# Shaping a Minibinder Against an FMN Reductase-Like Protein

Picture a glutamate on a helix, with a leucine and small alanines for neighbours and an arginine two turns along. It belongs to our target, an NADPH-dependent FMN reductase-like domain-containing protein from Burkholderiales.

Here is the target: MTRIVALSGSLSRPSRTRALVTAIAERIADGRPAGTDARIDIVDIAELASSLAGVTSFERLPAPVAAAQDLLTQADVVVLGSPVYKGSYSGLFKHFIDLLDPTRLRGKVAVLAATGGSDRHALVLEHQWRPLASFLELHTVPAGVYVRDSEFEQYQLAADRVASQARIELAAAQARALLGWPLVSATTVALAA

And here is our starting binder, a helical design of 63 residues: SEEEKRKKVKERSRKILEEEGFSEELIEKFQEFLEKVDFEGFSEDFLVKHLVYTLIAAFKARQ

Predicted starting complex, target first:
């Protein structure tokens, strides 16, 4: 059983960020080898917000927060997503991470994801998400996934956004490779051209 | 039915790559590659999306 946990740092419902991290998790799972089971769980900060916001102690965490931490601890793969709020991940996303024992994330495969309103935020994953993931000693895939808010229709990534869809598949394929899933890649055909 | 799945993957992938403006030379190399891929255990839809999108992503990264 391979466990994939997608974290959405959005404070909104519905959420483009939730749709994005869900799509990434699904693309990873869809490439599983025959006889391999995969489970996807979503940790949604918008759903946790009322339990999470008032937490000022590491002791006796609220049950929903503790349960979400247990999901992350059991994951083989985490998808760490947030909208860009004020140049970074959301404050409650970071608060949730601050409450987690970082040793429980060490060595997990990770995909970094963000949604935002501007092309100027495309490097936010490299400036904000990736240093955090490095501190947590996550095994991050090279492809970060940034999708503009305008690429979603009714809170779903539009199918005709081929560049973003291809970026999602690249990140998913990199995650599957780190899981040791023997998948053929067309990358060598492109490099040979 | 493996033969039929391969035929459909080749047809669908060609359409997508033509629509994305790929050269006939690269499309033919990709078609030859598809003859060598083991399709066992994977759906037609997964194979098209995975193989075509990884090609597109790698090609765009070179530009």
């Amino acid at each position: 059983m391979t466990r994939i946990v997608a974290l959405s740092g959005s404070l909104s419902r519905p959420s483009r960020t939730r749709a994005l991290v869900t799509a990434i998790a699904e693309r990873i799972a869809d490439g599983r080898p025959a006889g391999t089971d995969a489970r996807i769980d979503i940790v949604d900060i918008a759903e946790l917000a009322s339990s999470l916001a008032g937490v000022t102690s590491f002791e006796r965490l609220p049950a929903p927060v503790a349960a979400a931490q247990d999901l992350l601890t059991q994951a083989d793969v985490v998808v760490l997503g947030s909208p860009v709020y004020k140049g970074s991940y959301s404050g409650l996303f970071k608060h949730f991470i601050d409450l987690l024992d970082p040793t429980r994330l060490r060595g997990k495969v990770a995909v970094l994801a963000a949604t935002g309103g501007s092309d100027r935020h495309a490097l936010v994953l490299e400036h904000q998400w990736r240093p955090l993931a490095s501190f947590l000693e996550l095994h991050t895939v090279p492809a970060g996934v940034y999708v503009r808010d305008s690429e979603f229709e009714q809170y779903q990534l539009a199918a005709d956004r081929v560049a973003s869809q291809a970026r999602i598949e690249l990140a998913a394929a990199q995650a599957r490779a780190l899981l040791g899933w023997p998948l053929v890649s067309a990358t060598t055909v492109a490099l040979a051209a | 039915s493996e033969e039929e799945k391969r035929k459909k993957v080749k047809e669908r992938s060609r359409k997508i790559l033509e629509e994305e403006g790929f050269s006939e030379e690269l499309i033919e190399k990709f078609q030859e590659f598809l003859e060598k891929v083991d399709f066992e255990g994977f759906s037609e839809d997964f194979l098209v999306k995975h193989l075509v999108y990884t090609l597109i992503a790698a090609f765009k990264a070179r530009q």

That glutamate is target E169. Every mutation we discuss is in the binder and is made on the best design so far. All structures and effects on binding are computed predictions, not measurements.

## A57Y/R62F

We begin with two aromatic substitutions in the binder's third helix. The starting design has no reliable placement on the target, so we have no contacts to consult. Predicted binding is reduced. The placement stays uncertain, leaving the loss unexplained.

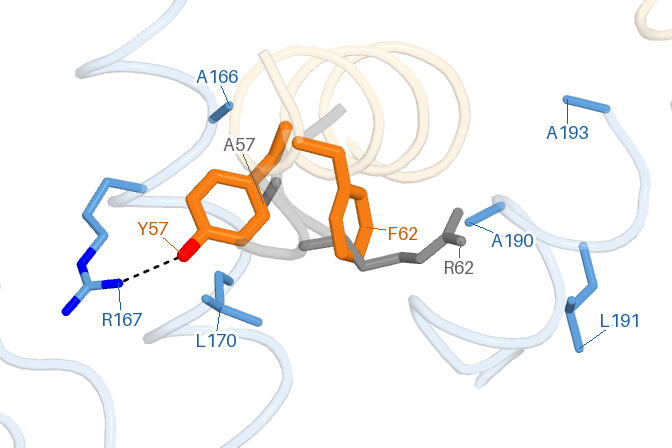
A57Y/R62F near target A166, L170 and L191, with old side chains in gray, new ones in orange and target residues in blue. Dashes in these pictures mark polar contacts in a single prediction; the text counts only contacts that most of the models share.

## F42Y/H50I/Y53L

Again without known contacts, we add a hydroxyl to a loop phenylalanine and replace two rings in the third helix with aliphatic side chains. This design underperforms the start in silico. It too fails to settle anywhere convincing.

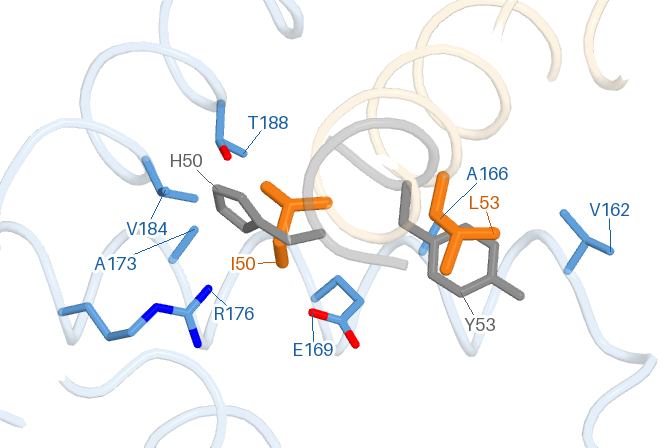
H50I and Y53L beside target A166, E169 and R176.

## F33K/Y53M

Now F33 in the second helix becomes a charged lysine and Y53 a flexible methionine; neither old ring has an identifiable partner. The pair is predicted to be harmful. Without a trustworthy complex, we cannot say why.

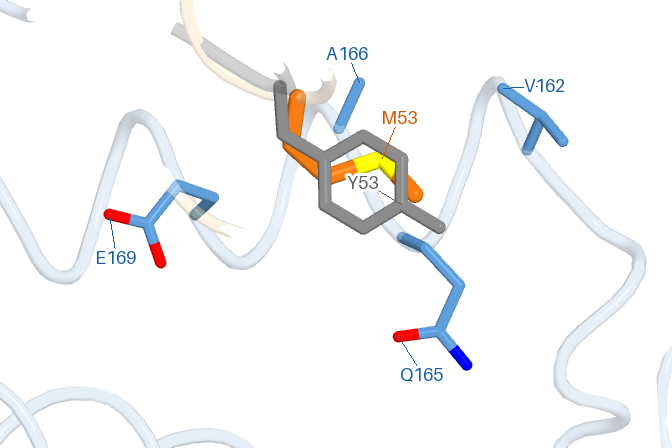
Y53M with target V162, Q165, A166 and E169.

## E20W/H50R/R62I

Still on the unplaced starting design, we turn two charged residues hydrophobic and a histidine into arginine. The result is a predicted loss. No dependable binding mode emerges, and we keep the start.

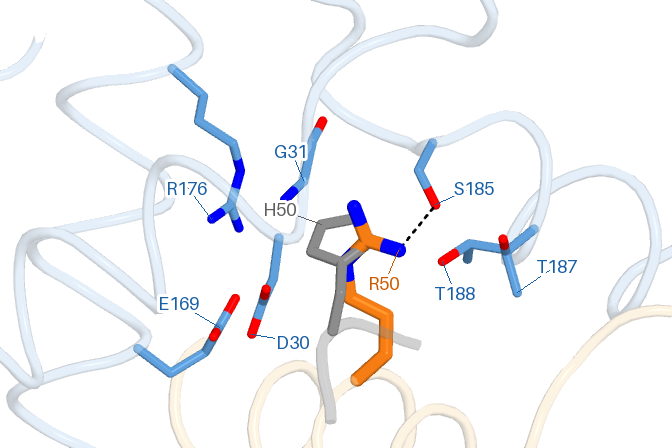
H50R among target D30, E169 and R176.

## F33Y/L51F/K60L

Here F33 gains a hydroxyl, L51 becomes aromatic and K60 sheds its charge, all at positions with no established contacts. This design is predicted to bind far better, and we carry all three mutations forward.

Now we can see an interface. Y33 hydrogen-bonds to the backbone of target V184 and S185 and touches A186 and V189. F51 rests against target L183 and S185, and L60 against target A163. Matching nonpolar surfaces plausibly helps, though no single mutation can claim the credit.

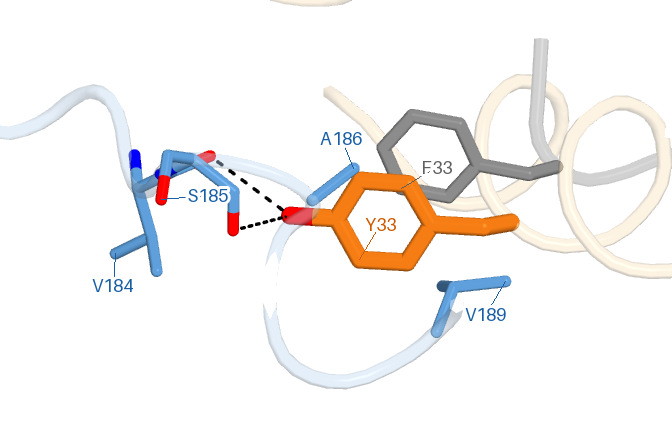
F33Y alongside target V184, S185, A186 and V189.

## Y33F/T54V

What if we remove two hydroxyls? Y33 makes those backbone bonds, while T54 lies against target E169, L170 and S185. Predicted binding is reduced.

F33 keeps only target V189, and V54 loses target S185. Binder A58 and R62 also let go of target T187 and L191. The thinner interface may explain the loss, but either mutation could be responsible.

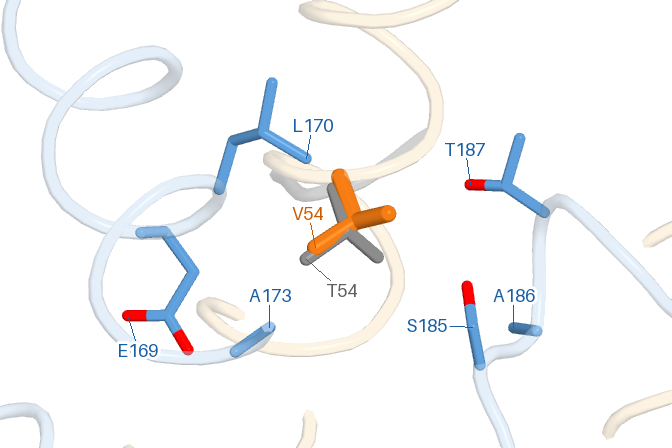
T54V facing target E169, L170, A173 and S185.

## F42Y/T54L

This time T54 becomes leucine, and F42, which touches target G31 and L183, becomes tyrosine. We get a predicted gain and keep both.

L54 holds target E169 and L170 and reaches A173, while Y42 meets target G31 and V184. Binder H50 gains a hydrogen bond to target E169, although some contacts elsewhere shift or disappear. Leucine's longer reach may suit the room beside that small alanine, but the tyrosine could contribute too.

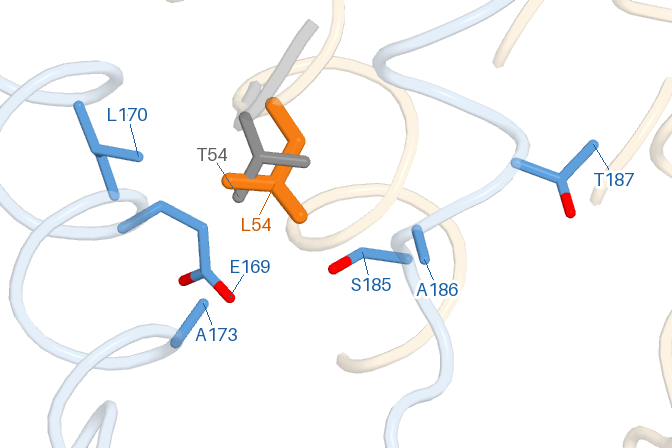
T54L facing target E169, L170 and A173.

## Y53L/L55Y

Next, a tyrosine and a leucine trade places. Y53 lies along target Q165, A166 and E169, whereas L55 only grazes target T188 and A192. The swap outperforms the best design so far in silico, so we adopt it.

L53 has the same partners as before, Y55 finds no lasting contact, and binder F51 loses target V184. The contacts do not explain this gain.

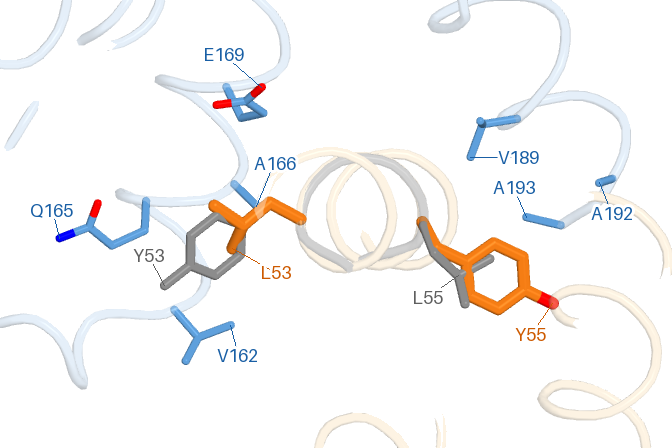
Y53L/L55Y with target Q165, A166, E169 and A192.

## F46Q/H50I

These mutations replace two well-connected residues. F46 lies against target R27, D30, G31, R176 and L183; H50 hydrogen-bonds to target E169 and R176 and touches L183. The design is predicted to bind worse.

Q46 makes a hydrogen bond to the backbone of target D30, and I50 retains only target L183. Binder Y42 shifts from target G31 to P33. The new bond probably cannot repay the loss of both the phenyl ring's packing and histidine's polar links.

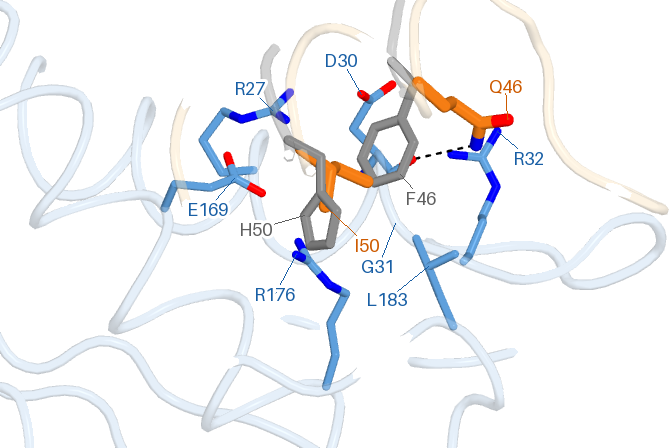
F46Q/H50I among target D30, E169, R176 and L183.

## F46Y/L53I

Consider a subtler pair: a hydroxyl added to F46, in its niche by target D30 and R176, and an isomer in place of L53, beside target A166. The predicted loss is large.

The binder no longer has a reliable placement. Perhaps the niche cannot accommodate a hydroxyl, or beta-branched isoleucine suits the helix poorly, but we have no contacts to check.

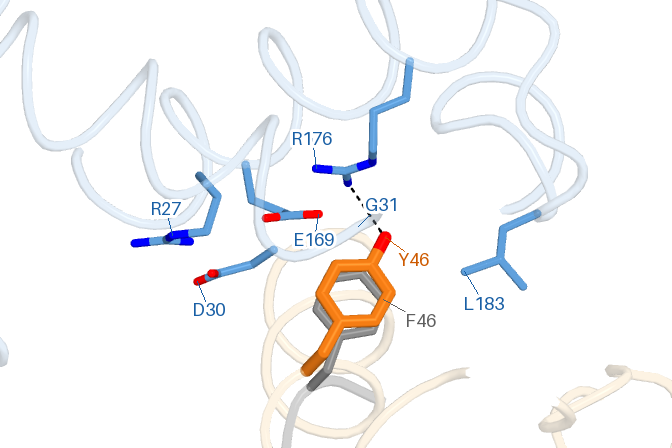
F46Y surrounded by target R27, D30, G31, R176 and L183.

## Q31M/Y33F

Both mutations fall in the binder's second helix, where Q31 has no regular partner and Y33 by now simply leans on target T188. They are predicted to be harmless, with about the same result as the best design so far, which we retain.

M31 also lacks a steady partner. F33 touches target V184, T188, V189 and A192, and binder L54 picks up target A186. So the hydroxyl at 33 seems dispensable here, and extra contacts need not bring a predicted gain.

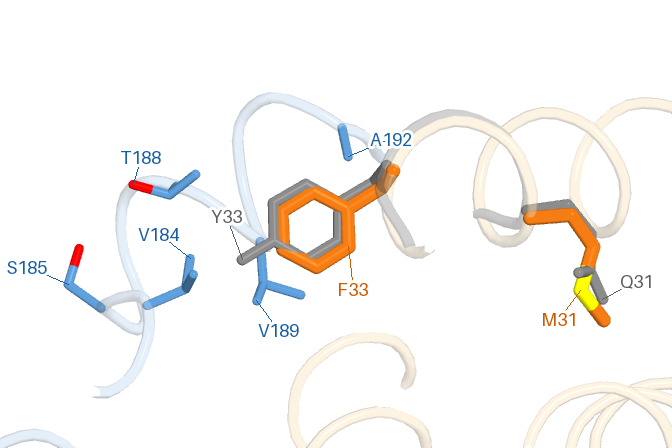
Q31M/Y33F with target V184, T188, V189 and A192.

## Y42W/F46L/L53Y

We now enlarge Y42, next to target G31 and L183, remove the F46 ring from its niche, and restore tyrosine at 53, along target Q165, A166 and E169. Predicted binding is sharply reduced.

W42 adds target R32 and P182, and Y53 keeps leucine's partners. But L46 holds only target D30 and L183. Losing the flat ring that reaches both target arginines, R27 and R176, is one likely cost.

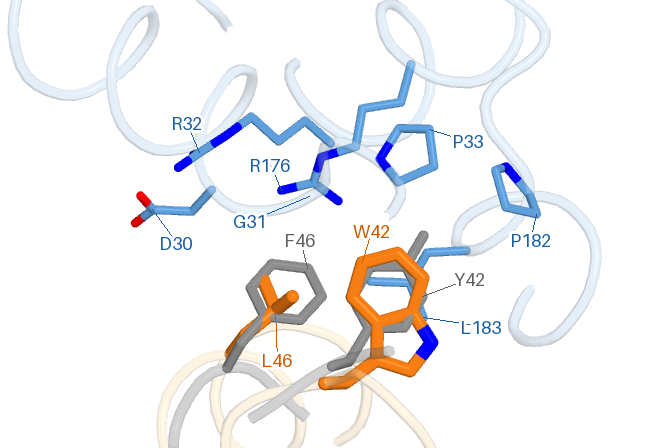
Y42W and F46L near target D30, G31, R32, P182 and L183.

## F46M/L60Y

Methionine takes its turn in the F46 niche, while L60, on target A163, becomes tyrosine. This design underperforms by a wide margin in silico.

Y60 still touches target A163, but M46 keeps just target D30 and G31. A new hydrogen bond from H50 to the backbone of target V184 does not compensate. A flexible chain seems a poor substitute for phenylalanine, though Y60 may share the blame.

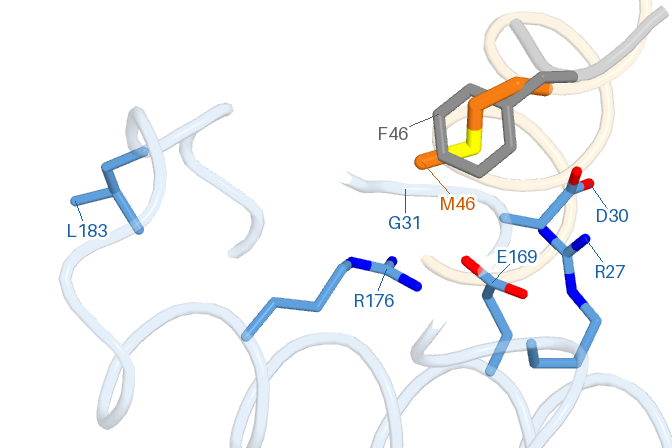
F46M amid target R27, D30, G31, R176 and L183.

## E20D/L54F

Here we shorten E20, which touches target V162, and enlarge L54, which sits among target E169, L170, A173 and S185. The pair is predicted to be very harmful.

The modelled complex becomes unreliable. A rigid ring may overfill the space that leucine fits, although we cannot rule out the aspartate.

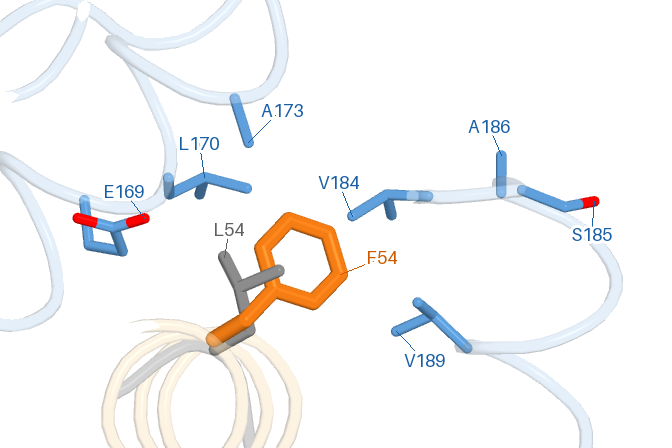
L54F beside target E169, L170, A173 and S185.

## Y42W/H50A

Tryptophan again replaces Y42, by target G31 and L183, and alanine replaces the histidine bonded to target E169 and R176. We see a large predicted loss.

W42 adds target R32, while A50 merely brushes target R27, E169 and L183. A methyl group cannot make histidine's hydrogen bonds, which plausibly matters. Tryptophan is also suspect, since both designs containing it fare much worse.

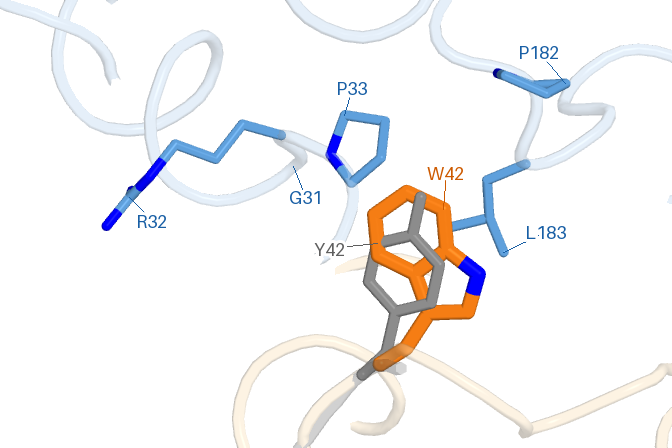
Y42W against target G31, R32, P33, P182 and L183.

## Y33L/G41M/H50N

Now asparagine replaces H50 between target E169 and R176. We also mutate Y33, on target T188, and the loop residue G41, which scarcely reaches target A34. This design is predicted to bind much worse.

L33 meets target L191, and M41 meets target P33 and P182. N50 bonds to target E169 but loses R176 and L183, suggesting that polarity alone is not enough. Removing a flexible glycine might also strain the binder's loop.

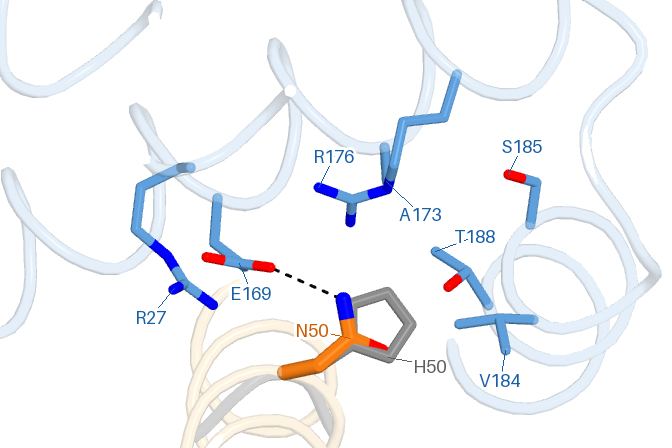
H50N with target R27, E169, A173 and R176.

## Y42F/L47Y/L53W

We strip the hydroxyl from Y42, beside target G31 and L183, and make two leucines aromatic: L47, which skims target L183, and L53, on target Q165, A166 and E169. Predicted binding is greatly reduced.

The binder's position becomes uncertain. Crowding by the larger rings is possible, but there are no contacts to confirm it.

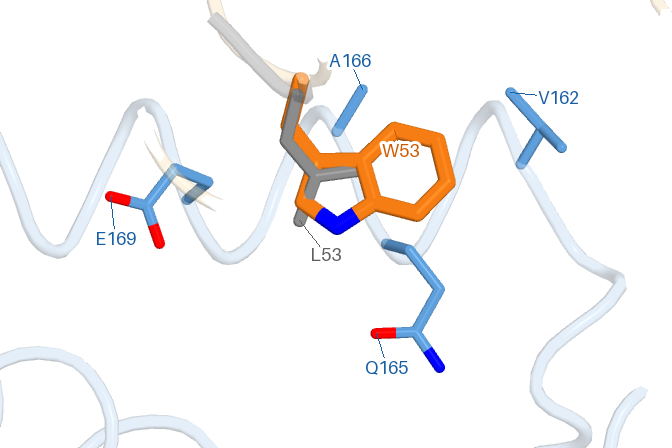
L53W next to target V162, Q165, A166 and E169.

## What this target wants

The best design overall carries F33Y/F42Y/L51F/Y53L/T54L/L55Y/K60L. It has a confidently modelled interface and is predicted to bind far better than the start.

Its sequence is: SEEEKRKKVKERSRKILEEEGFSEELIEKFQEYLEKVDFEGYSEDFLVKHFVLLYIAAFLARQ

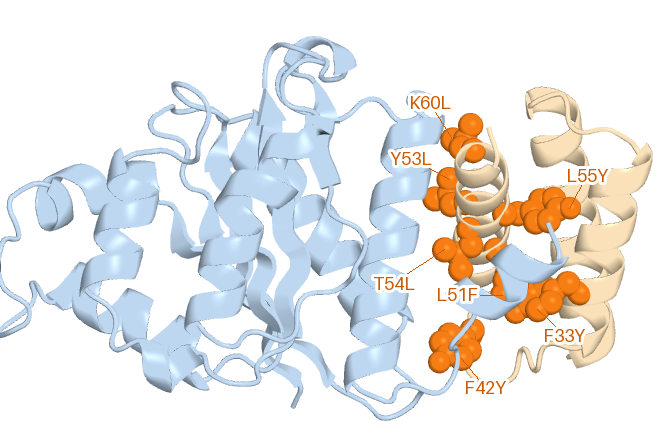
The whole final complex, with the target in pale blue, the binder in pale orange and side chains that differ from the start as orange spheres.

The predictions favor a binder whose third helix carries the interface. They prefer phenylalanine at 46, against target R27, D30, G31, R176 and L183, and histidine at 50, hydrogen-bonded to target E169 and R176. Every design replacing either one underperforms in silico, though always with other mutations present.

Further along, they favor modest nonpolar side chains. Binder L53, L54, I56, A57 and L60 cover the target helix from V162 to A173, whose alanines probably allow a close approach. The rings of Y42 and F51 join in around target L183, while binder position 33 appears to accept tyrosine or phenylalanine. Binder K49 sits near the like charge of target R27, a possible weakness that remains untested.

Because the mutations come in groups, the cautions are inferences. The predictions argue against tryptophan at 42 or 53, a ring at 54, and giving up the packing of F46 or the hydrogen bonds of H50 in exchange for extra contacts at the edge.